# Side-chain replacements in a minibinder against troponin C

The target is troponin C of slow skeletal and cardiac muscle.

Target sequence: MDDIYKAAVEQLTEEQKNEFKAAFDIFVLGAEDGCISTKELGKVMRMLGQNPTPEELQEMIDEVDEDGSGTVDFDEFLVMMVRCMKDDSKGKTEEELSDLFRMFDKNADGYIDLEELKIMLQATGETITEDDIEELMKDGDKNNDGRIDYDEFLEFMKGVE

Starting binder sequence: PPPPSSPSRSKRLLRRAIKYIKMKEELSEDLVEKWRKLSKKEREKEKKKTRKILKKVDNERLKMILEAFLDIVEKYEKNQ

Co-folded model of the target and the binder:
Amino acid sequence: MDDIYKAAVEQLTEEQKNEFKAAFDIFVLGAEDGCISTKELGKVMRMLGQNPTPEELQEMIDEVDEDGSGTVDFDEFLVMMVRCMKDDSKGKTEEELSDLFRMFDKNADGYIDLEELKIMLQATGETITEDDIEELMKDGDKNNDGRIDYDEFLEFMKGVE
Amino acid sequence: PPPPSSPSRSKRLLRRAIKYIKMKEELSEDLVEKWRKLSKKEREKEKKKTRKILKKVDNERLKMILEAFLDIVEKYEKNQ
């Protein structure tokens, strides 16, 4: 194990460790050994803002799962998190944006309508004003048909960090 | 080229909403299955613990995870 990552774990504040523990505990829910499955590890890391490639994920699994148990404990999880802690991805490929669009186009009709947009914004729990929603529709609905199509969504998301 | 102007509040909110929805879908794949295996007493303990952490959490991403967790499990219980 690389000592630089162990030192980085020691530099985490207790608040940071407690926050990572709360996420970890969700994934060990019901597990008798208090460990997460290595098959779940990719999902956990993505939810915490990391985006390892399949190859990177497998390397990390091989390094922490030396006994072949198929599980990761909290201390190992912390090492993996500090190893992969980087800023969120700054740009999106066209393929990633297409996948996001399909996720929100629940009717598969090539559009995101106003009601879907409202639901998405309100799901975050943030205070969302009607002006916020109206601004998004004006920016994303260049055709003024009350919906955002794929080409408009792609243009719109390129302007979002 | 000059630095881009800051994205508007509404664009930042949309990006956050997209992350939240994707996170909630990924979380729910396995969570409901694990939740179903818990006793009623264990479920109430976990919800109480999560709400306590939510009151003091500063990390925005962790806040979203814990909120998604509660939303998923409470919706599942309401639909039972």
């Amino acid at each position: 194990m690389d000592d630089i990552y162990k030192a980085a774990v020691e530099q985490l504040t207790e608040e940071q460790k407690n926050e990572f523990k709360a996420a970890f505990d969700i994934f060990v829910l019901g597990a008798e050994d208090g460990c997460i499955s290595t098959k779940e590890l990719g999902k956990v890391m993505r939810m915490l803002g990391q985006n390892p490639t399949p190859e990177e994920l497998q390397e990390m699994i091989d390094e922490v799962d030396e006994d072949g148990s198929g599980t990761v404990d909290f201390d190992e999880f912390l090492v993996m998190m500090v190893r992969c802690m980087k800023d969120d991805s700054k740009g999106k490929t066209e393929e990633e944006l297409s996948d996001l669009f399909r996720m929100f186009d629940k009717n598969a009709d090539g559009y995101i309508d106003l009601e879907e947009l409202k639901i998405m914004l309100q799901a975050t729990g943030e205070t969302i004003t009607e002006d916020d929603i109206e601004e998004l529709m004006k920016d994303g609905d260049k055709n003024n048909d009350g919906r955002i199509d794929y080409d408009e969504f792609l243009e719109f998301m390129k302007g979002v960090e | 080229p000059p630095p881009p102007s800051s994205p508007s509040r509404s664009k930042r909110l949309l990006r956050r909403a997209i992350k939240y929805i994707k996170m909630k879908e990924e979380l729910s794949e396995d969570l409901v299955e694990k939740w179903r295996k818990l006793s009623k007493k264990e479920r109430e303990k976990e919800k109480k613990k999560t709400r306590k952490i939510l009151k003091k959490v500063d990390n925005e991403r962790l806040k979203m995870i814990l909120e998604a967790f509660l939303d998923i499990v409470e919706k599942y219980e309401k639909n039972q």

All structures here are computer models, and all effects on binding are predicted from them rather than measured.

## 1. Asp58→Lys

Replacing binder Asp58 with lysine improves the modelled interface. In the parent, this loop residue makes a backbone hydrogen bond to target Glu19. Lysine keeps that bond and also lies against target Glu15, forming a salt bridge. A positive charge probably suits this acidic patch better than a negative one. Although binder Leu27 loses contact with target Phe27, this design becomes the parent.

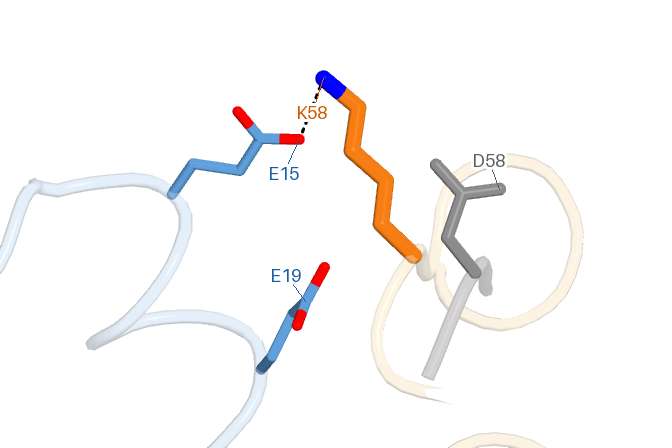
Asp58→Lys beside target Glu15 and Glu19, with the old side chain in gray, the new one in orange and target residues in blue. The close-ups each come from a single predicted structure, whose polar contacts are dashed; the text counts only contacts that most of the models share.

## 2. Ile65→Thr

With Ile65→Thr in helix 3, the design is a poorer predicted binder. The parent's isoleucine rests against target Phe27, whereas the threonine design cannot be placed reliably on the target, so its contacts are unknown. A smaller, polar side chain is plausibly a poor partner for the aromatic ring. Ile65 stays.

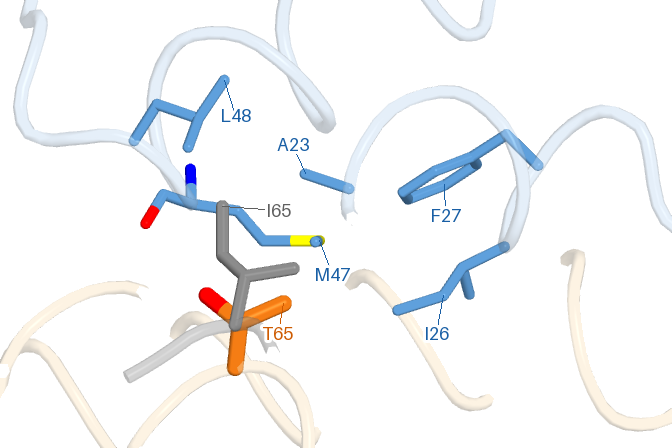
Ile65→Thr with target Ala23, Ile26, Phe27, Met47 and Leu48.

## 3. Ser10→Arg, Ile18→Val and Ile21→Pro

Together, the helix 1 replacements Ser10→Arg, Ile18→Val and Ile21→Pro give a better predicted binder. Ser10 contacts target Asp132 and Leu136; arginine lies along Glu135 and Leu136 and forms a salt bridge with Asp139. At position 18, valine keeps target Leu100 and gains Met103, but gives up Phe104, Phe153 and Met157. At position 21, isoleucine meets target Phe104, Met120 and Ala123, while proline only grazes Ala123.

Near the binder's N terminus, Pro2 now reaches target Thr129, and Ser5 contacts target Asp131 and hydrogen-bonds to Asp132. These additions and the salt bridge may outweigh the lost hydrophobic packing and proline's tendency to disturb helices, but no single replacement can be credited. All three are carried forward.

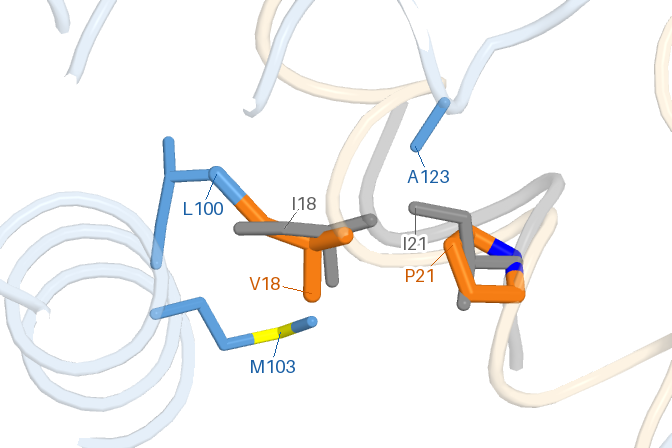
Ile18→Val and Ile21→Pro near target Leu100, Met103 and Ala123, with the old binder superimposed on the new pose.

## 4. Glu26→Asp

Glu26→Asp in helix 1 leaves predicted binding essentially unchanged. Glutamate contacts target Met47 and makes a backbone hydrogen bond to Lys43; aspartate lacks that bond but sits against both residues. Keeping the same charge beside the same neighbours may explain why the shorter side chain is tolerated. The parent retains Glu26.

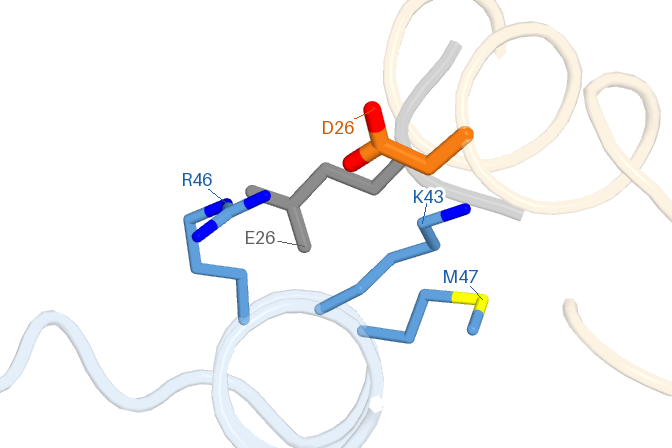
Glu26→Asp with target Lys43, Arg46 and Met47.

## 5. Glu46→Ser

The modelled interface is about as good with Glu46→Ser in helix 2 as without it. Glutamate leans on target Leu29, which the short serine hardly reaches. This suggests that the contact between a charged side chain and the leucine contributes little. The replacement is not carried forward.

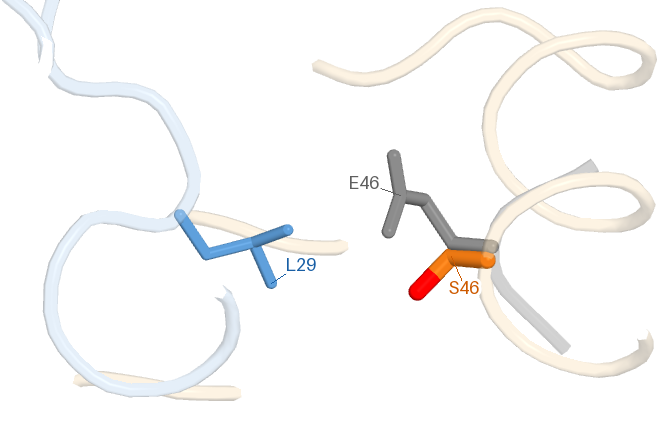
Glu46→Ser beside target Leu29.

## 6. Arg10→Met, Arg16→Asp and Phe69→Trp

When Arg10→Met, Arg16→Asp and Phe69→Trp are combined, the modelled interface deteriorates sharply. In helix 1, Met10 keeps contact with target Leu136 but loses Glu135 and the salt bridge to Asp139. The parent's Arg16 lies against target Thr124 and Glu126, hydrogen-bonding to the backbone of the former and pairing with the charge of the latter. Aspartate only brushes Thr124 and could be repelled by Glu126. In helix 3, Trp69 meets target Ile26 and Leu29, just as phenylalanine does.

Binder Pro2 and Ser5 also lose contacts. Removing arginines from an acidic surface is the likeliest cause of the decline, although the replacements are not tested separately. None is kept.

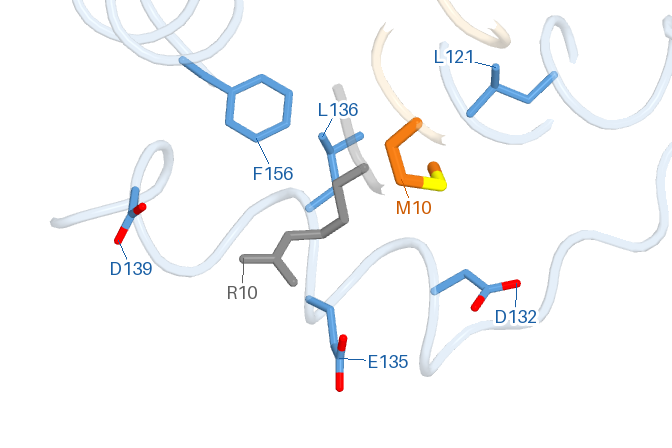
Arg10→Met among target Leu121, Asp132, Glu135, Leu136, Asp139 and Phe156.

## 7. Leu14→Ile, Ala17→Met and Glu29→Asp

The design carrying Leu14→Ile, Ala17→Met and Glu29→Asp, all in helix 1, is a poorer predicted binder. Ile14 keeps target Leu136 and Phe156 but exchanges Phe104 for Met157 and Val160. Met17 adds target Leu117 and Leu121 to alanine's contacts with Phe104 and Met120. Asp29 loses glutamate's salt bridge to target Lys43 and finds no lasting partner.

The extra hydrophobic contact thus brings no net benefit. The lost salt bridge may matter, as may contacts lost by binder Pro2 and Ser5, but these effects cannot be separated. The parent is unchanged.

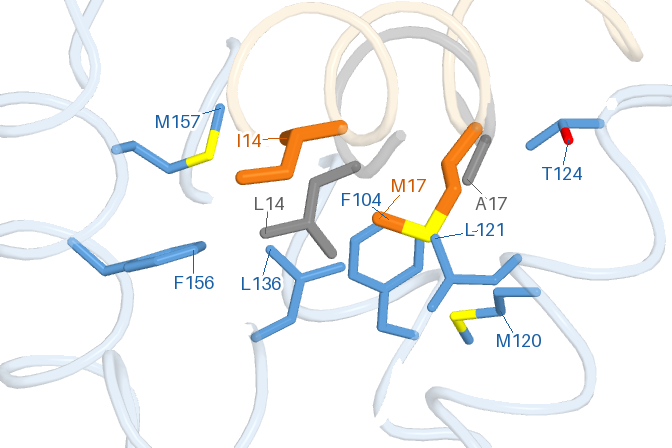
Leu14→Ile and Ala17→Met with target Phe104, Met120, Leu121, Thr124, Leu136, Phe156 and Met157.

## 8. Leu13→Phe

The modelled interface deteriorates with Leu13→Phe in helix 1. Leucine lies against target Glu126 and Ile128, whereas phenylalanine contacts Ile128 and Leu136. Binder Arg15 and Ala17 gain contacts, but Pro2 leaves target Thr129, and Ser5 loses its contact with target Asp131 and its hydrogen bond to Asp132. The bulkier ring may shift the helix enough to loosen the binder's N terminus. Leu13 is retained.

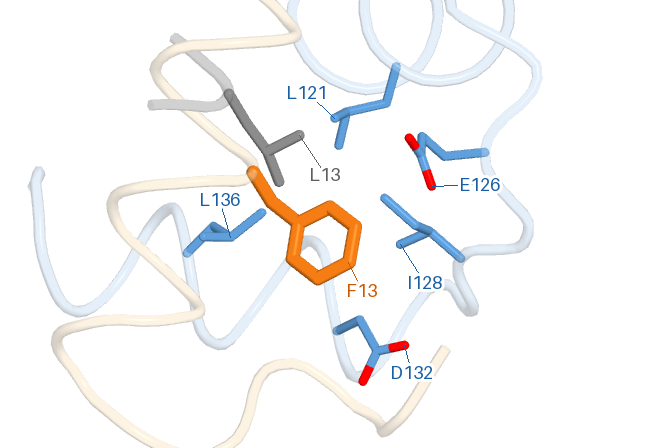
Leu13→Phe among target Leu121, Glu126, Ile128, Asp132 and Leu136.

## 9. Ile65→Phe

Ile65→Phe makes no appreciable difference to predicted binding. In this parent, isoleucine contacts target Phe27 and Leu48, and the ring extends that coverage to Ala23 and Ile26. Taken with the threonine design, this suggests that the site prefers a sizeable hydrophobic side chain but does not reward bulk beyond isoleucine. The parent keeps Ile65.

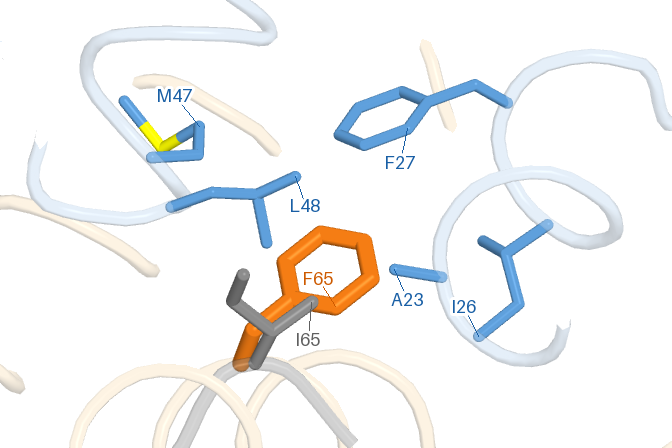
Ile65→Phe with target Ala23, Ile26, Phe27, Met47 and Leu48.

## 10. Lys11→Arg, Lys24→Ala and Lys58→Asp

Combining Lys11→Arg, Lys24→Ala and Lys58→Asp yields a poorer predicted binder. In helix 1, Arg11 preserves lysine's hydrogen bonds to the backbone of target Phe156 and Gly159 and adds packing against Met157 and Gly159. Position 24 has no persistent target contact as either residue.

Asp58, however, loses the salt bridge and packing with target Glu15 and the backbone hydrogen bond to Glu19. Nearby, binder Ile53 and Val57 come away from target Ala22 and Glu19, respectively. Because design 1 favors lysine over aspartate here in isolation, the charge reversal is the probable main cause. All three replacements are dropped.

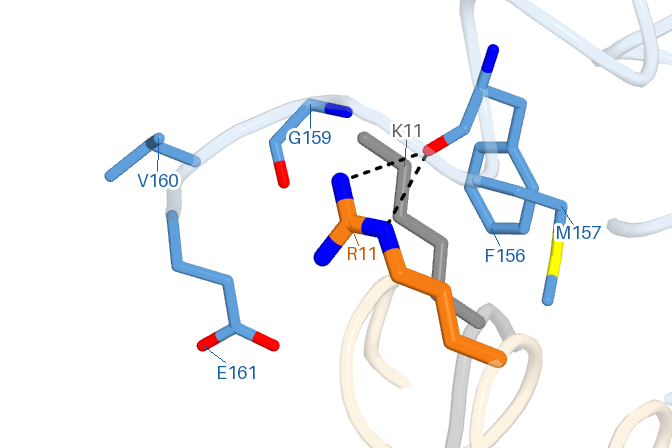
Lys11→Arg beside target Phe156, Met157, Gly159, Val160 and Glu161.

## 11. Leu38→Ile

Leu38→Ile, in the loop after helix 1, improves the modelled interface. Both isomers rest on target Leu29, so the local contacts do not explain the difference. Farther away, binder Lys11 gains contact with target Glu161, Pro21 settles against target Ala123, and binder Arg15 and Lys19 no longer sit close to the like charge of target Lys92. Relief of that repulsion may contribute. This design becomes the parent.

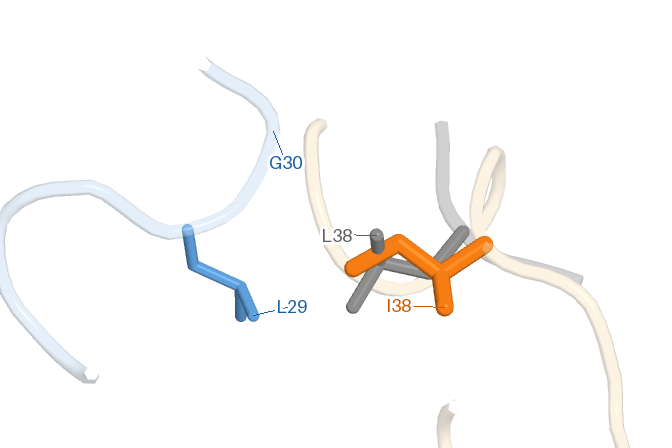
Leu38→Ile next to target Leu29 and Gly30.

## 12. Ser5→Lys, Ile38→Tyr and Lys49→Asn

With Ser5→Lys, Ile38→Tyr and Lys49→Asn, the design is a much poorer predicted binder. Ser5, in the N-terminal loop, fits against target Asp131 and Asp132 and hydrogen-bonds to the latter; lysine offers only a salt bridge to Asp132. Tyr38 keeps target Leu29 and adds a hydrogen bond to the backbone of Gly30. In helix 2, Asn49 gives up lysine's salt bridge to target Asp25 with nothing stable in return.

Binder Lys11 also loses its hydrogen bonds to the target backbone. These scattered losses appear to outweigh the gains, including a salt bridge from binder Arg61 to target Asp88, though no one replacement can be blamed. The parent stands.

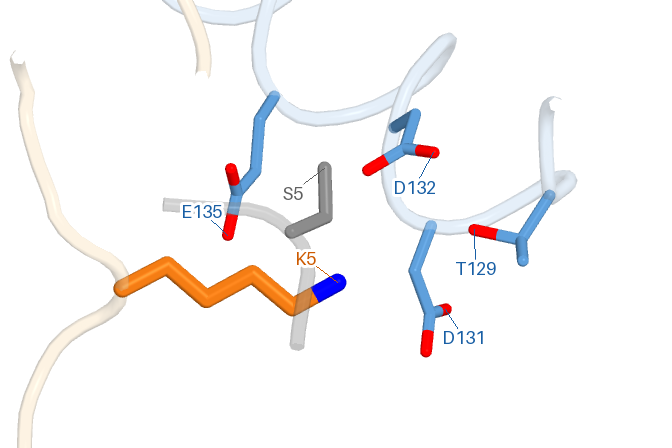
Ser5→Lys near target Thr129, Asp131, Asp132 and Glu135, with the old binder superimposed on the new pose.

## 13. Lys11→Leu

On replacing binder Lys11 with leucine, the modelled interface deteriorates. Lysine lies along target Phe156, Met157 and Glu161 and hydrogen-bonds to the backbone of Phe156 and Gly159. Leucine, whose side chain cannot donate such bonds, keeps only Met157. Binder Ser5 also disengages from target Asp131 and Asp132. The target's C terminus seems to prefer a long hydrogen-bond donor, consistent with arginine preserving the bonds in design 10. Lys11 stays.

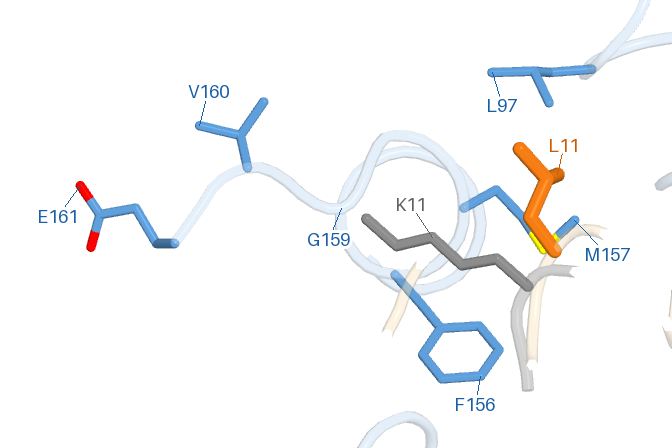
Lys11→Leu with target Leu97, Phe156, Met157, Gly159, Val160 and Glu161.

## 14. Leu62→Ile

Leu62→Ile in helix 3 produces a better predicted binder. Either side chain contacts target Glu19 and Phe20, leaving no obvious local explanation. Along helix 1, binder Pro7, Arg15 and Val18 gain contacts with target Phe156, Thr93 and Glu96, respectively, while Ala17 leaves target Phe104 and Met120, and Val18 leaves target Leu100. The altered branching may change how the whole binder is seated. Ile62 is carried forward.

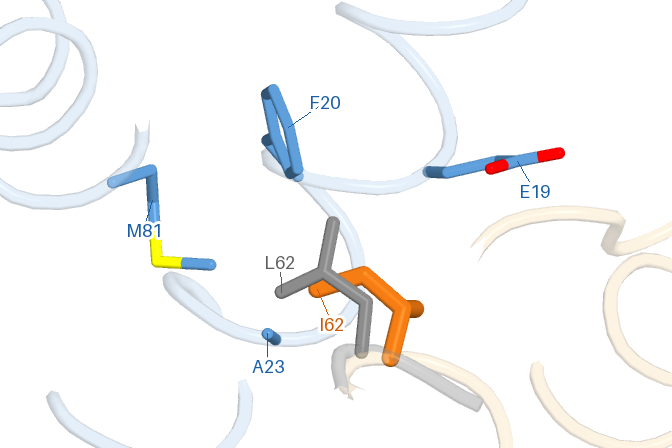
Leu62→Ile among target Glu19, Phe20, Ala23 and Met81.

## 15. Glu26→Asp

Applied to the new parent, Glu26→Asp is again roughly neutral for predicted binding. Glutamate here contacts target Arg46 and Met47 and forms a salt bridge with Arg46; aspartate keeps only Met47. Binder Lys19 and Arg61 lose polar contacts too, but new salt bridges from binder Glu29 to target Lys43 and from binder Lys34 to target Glu40 may compensate. Glu26 is retained.

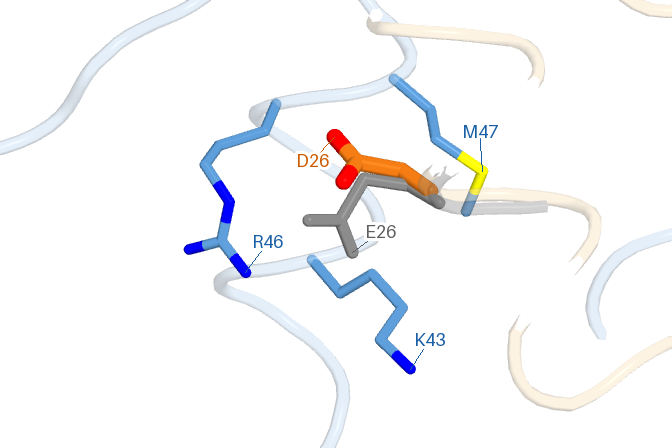
Glu26→Asp beside target Lys43, Arg46 and Met47.

## Final design

Design 14 is the best of the series and a far better predicted binder than the starting sequence, with a confidently modelled interface. It carries Ser10→Arg, Ile18→Val, Ile21→Pro, Leu38→Ile, Asp58→Lys and Leu62→Ile.

Final binder sequence: PPPPSSPSRRKRLLRRAVKYPKMKEELSEDLVEKWRKISKKEREKEKKKTRKILKKVKNERIKMILEAFLDIVEKYEKNQ

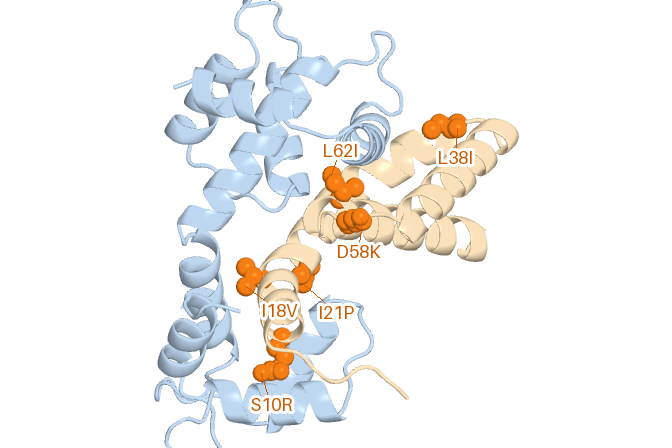
The whole final complex, with the target in pale blue, the binder in pale orange and the side chains that differ from the start as orange spheres.

## What the predictions favor against troponin C

The predictions favor long, positively charged binder side chains facing the target's acidic surfaces. The clearest cases are Lys58, beside target Glu15 and Glu19, and Lys11, which bonds to the backbone at the target's C terminus. Arg10, Arg16 and Lys49 pair with target Asp139, Glu126 and Asp25, respectively, although their support comes only from combined replacements. A small hydrogen-bonding residue also appears suitable at binder position 5, where serine loses contact with target Asp131 or Asp132 in many of the poorer designs.

At hydrophobic sites, fit seems to matter more than size. The models favor leucine at binder position 13 against target Ile128, isoleucine at 38 against target Leu29, and isoleucine at 62 against target Phe20. Position 65, facing target Phe27, accepts isoleucine or phenylalanine. Binder positions 26 and 46 tolerate the shorter side chains tried.

The predictions argue against aspartate at binder position 58, threonine at 65, phenylalanine at 13 and leucine at 11, and against combinations that strip basic residues from their acidic partners on the target.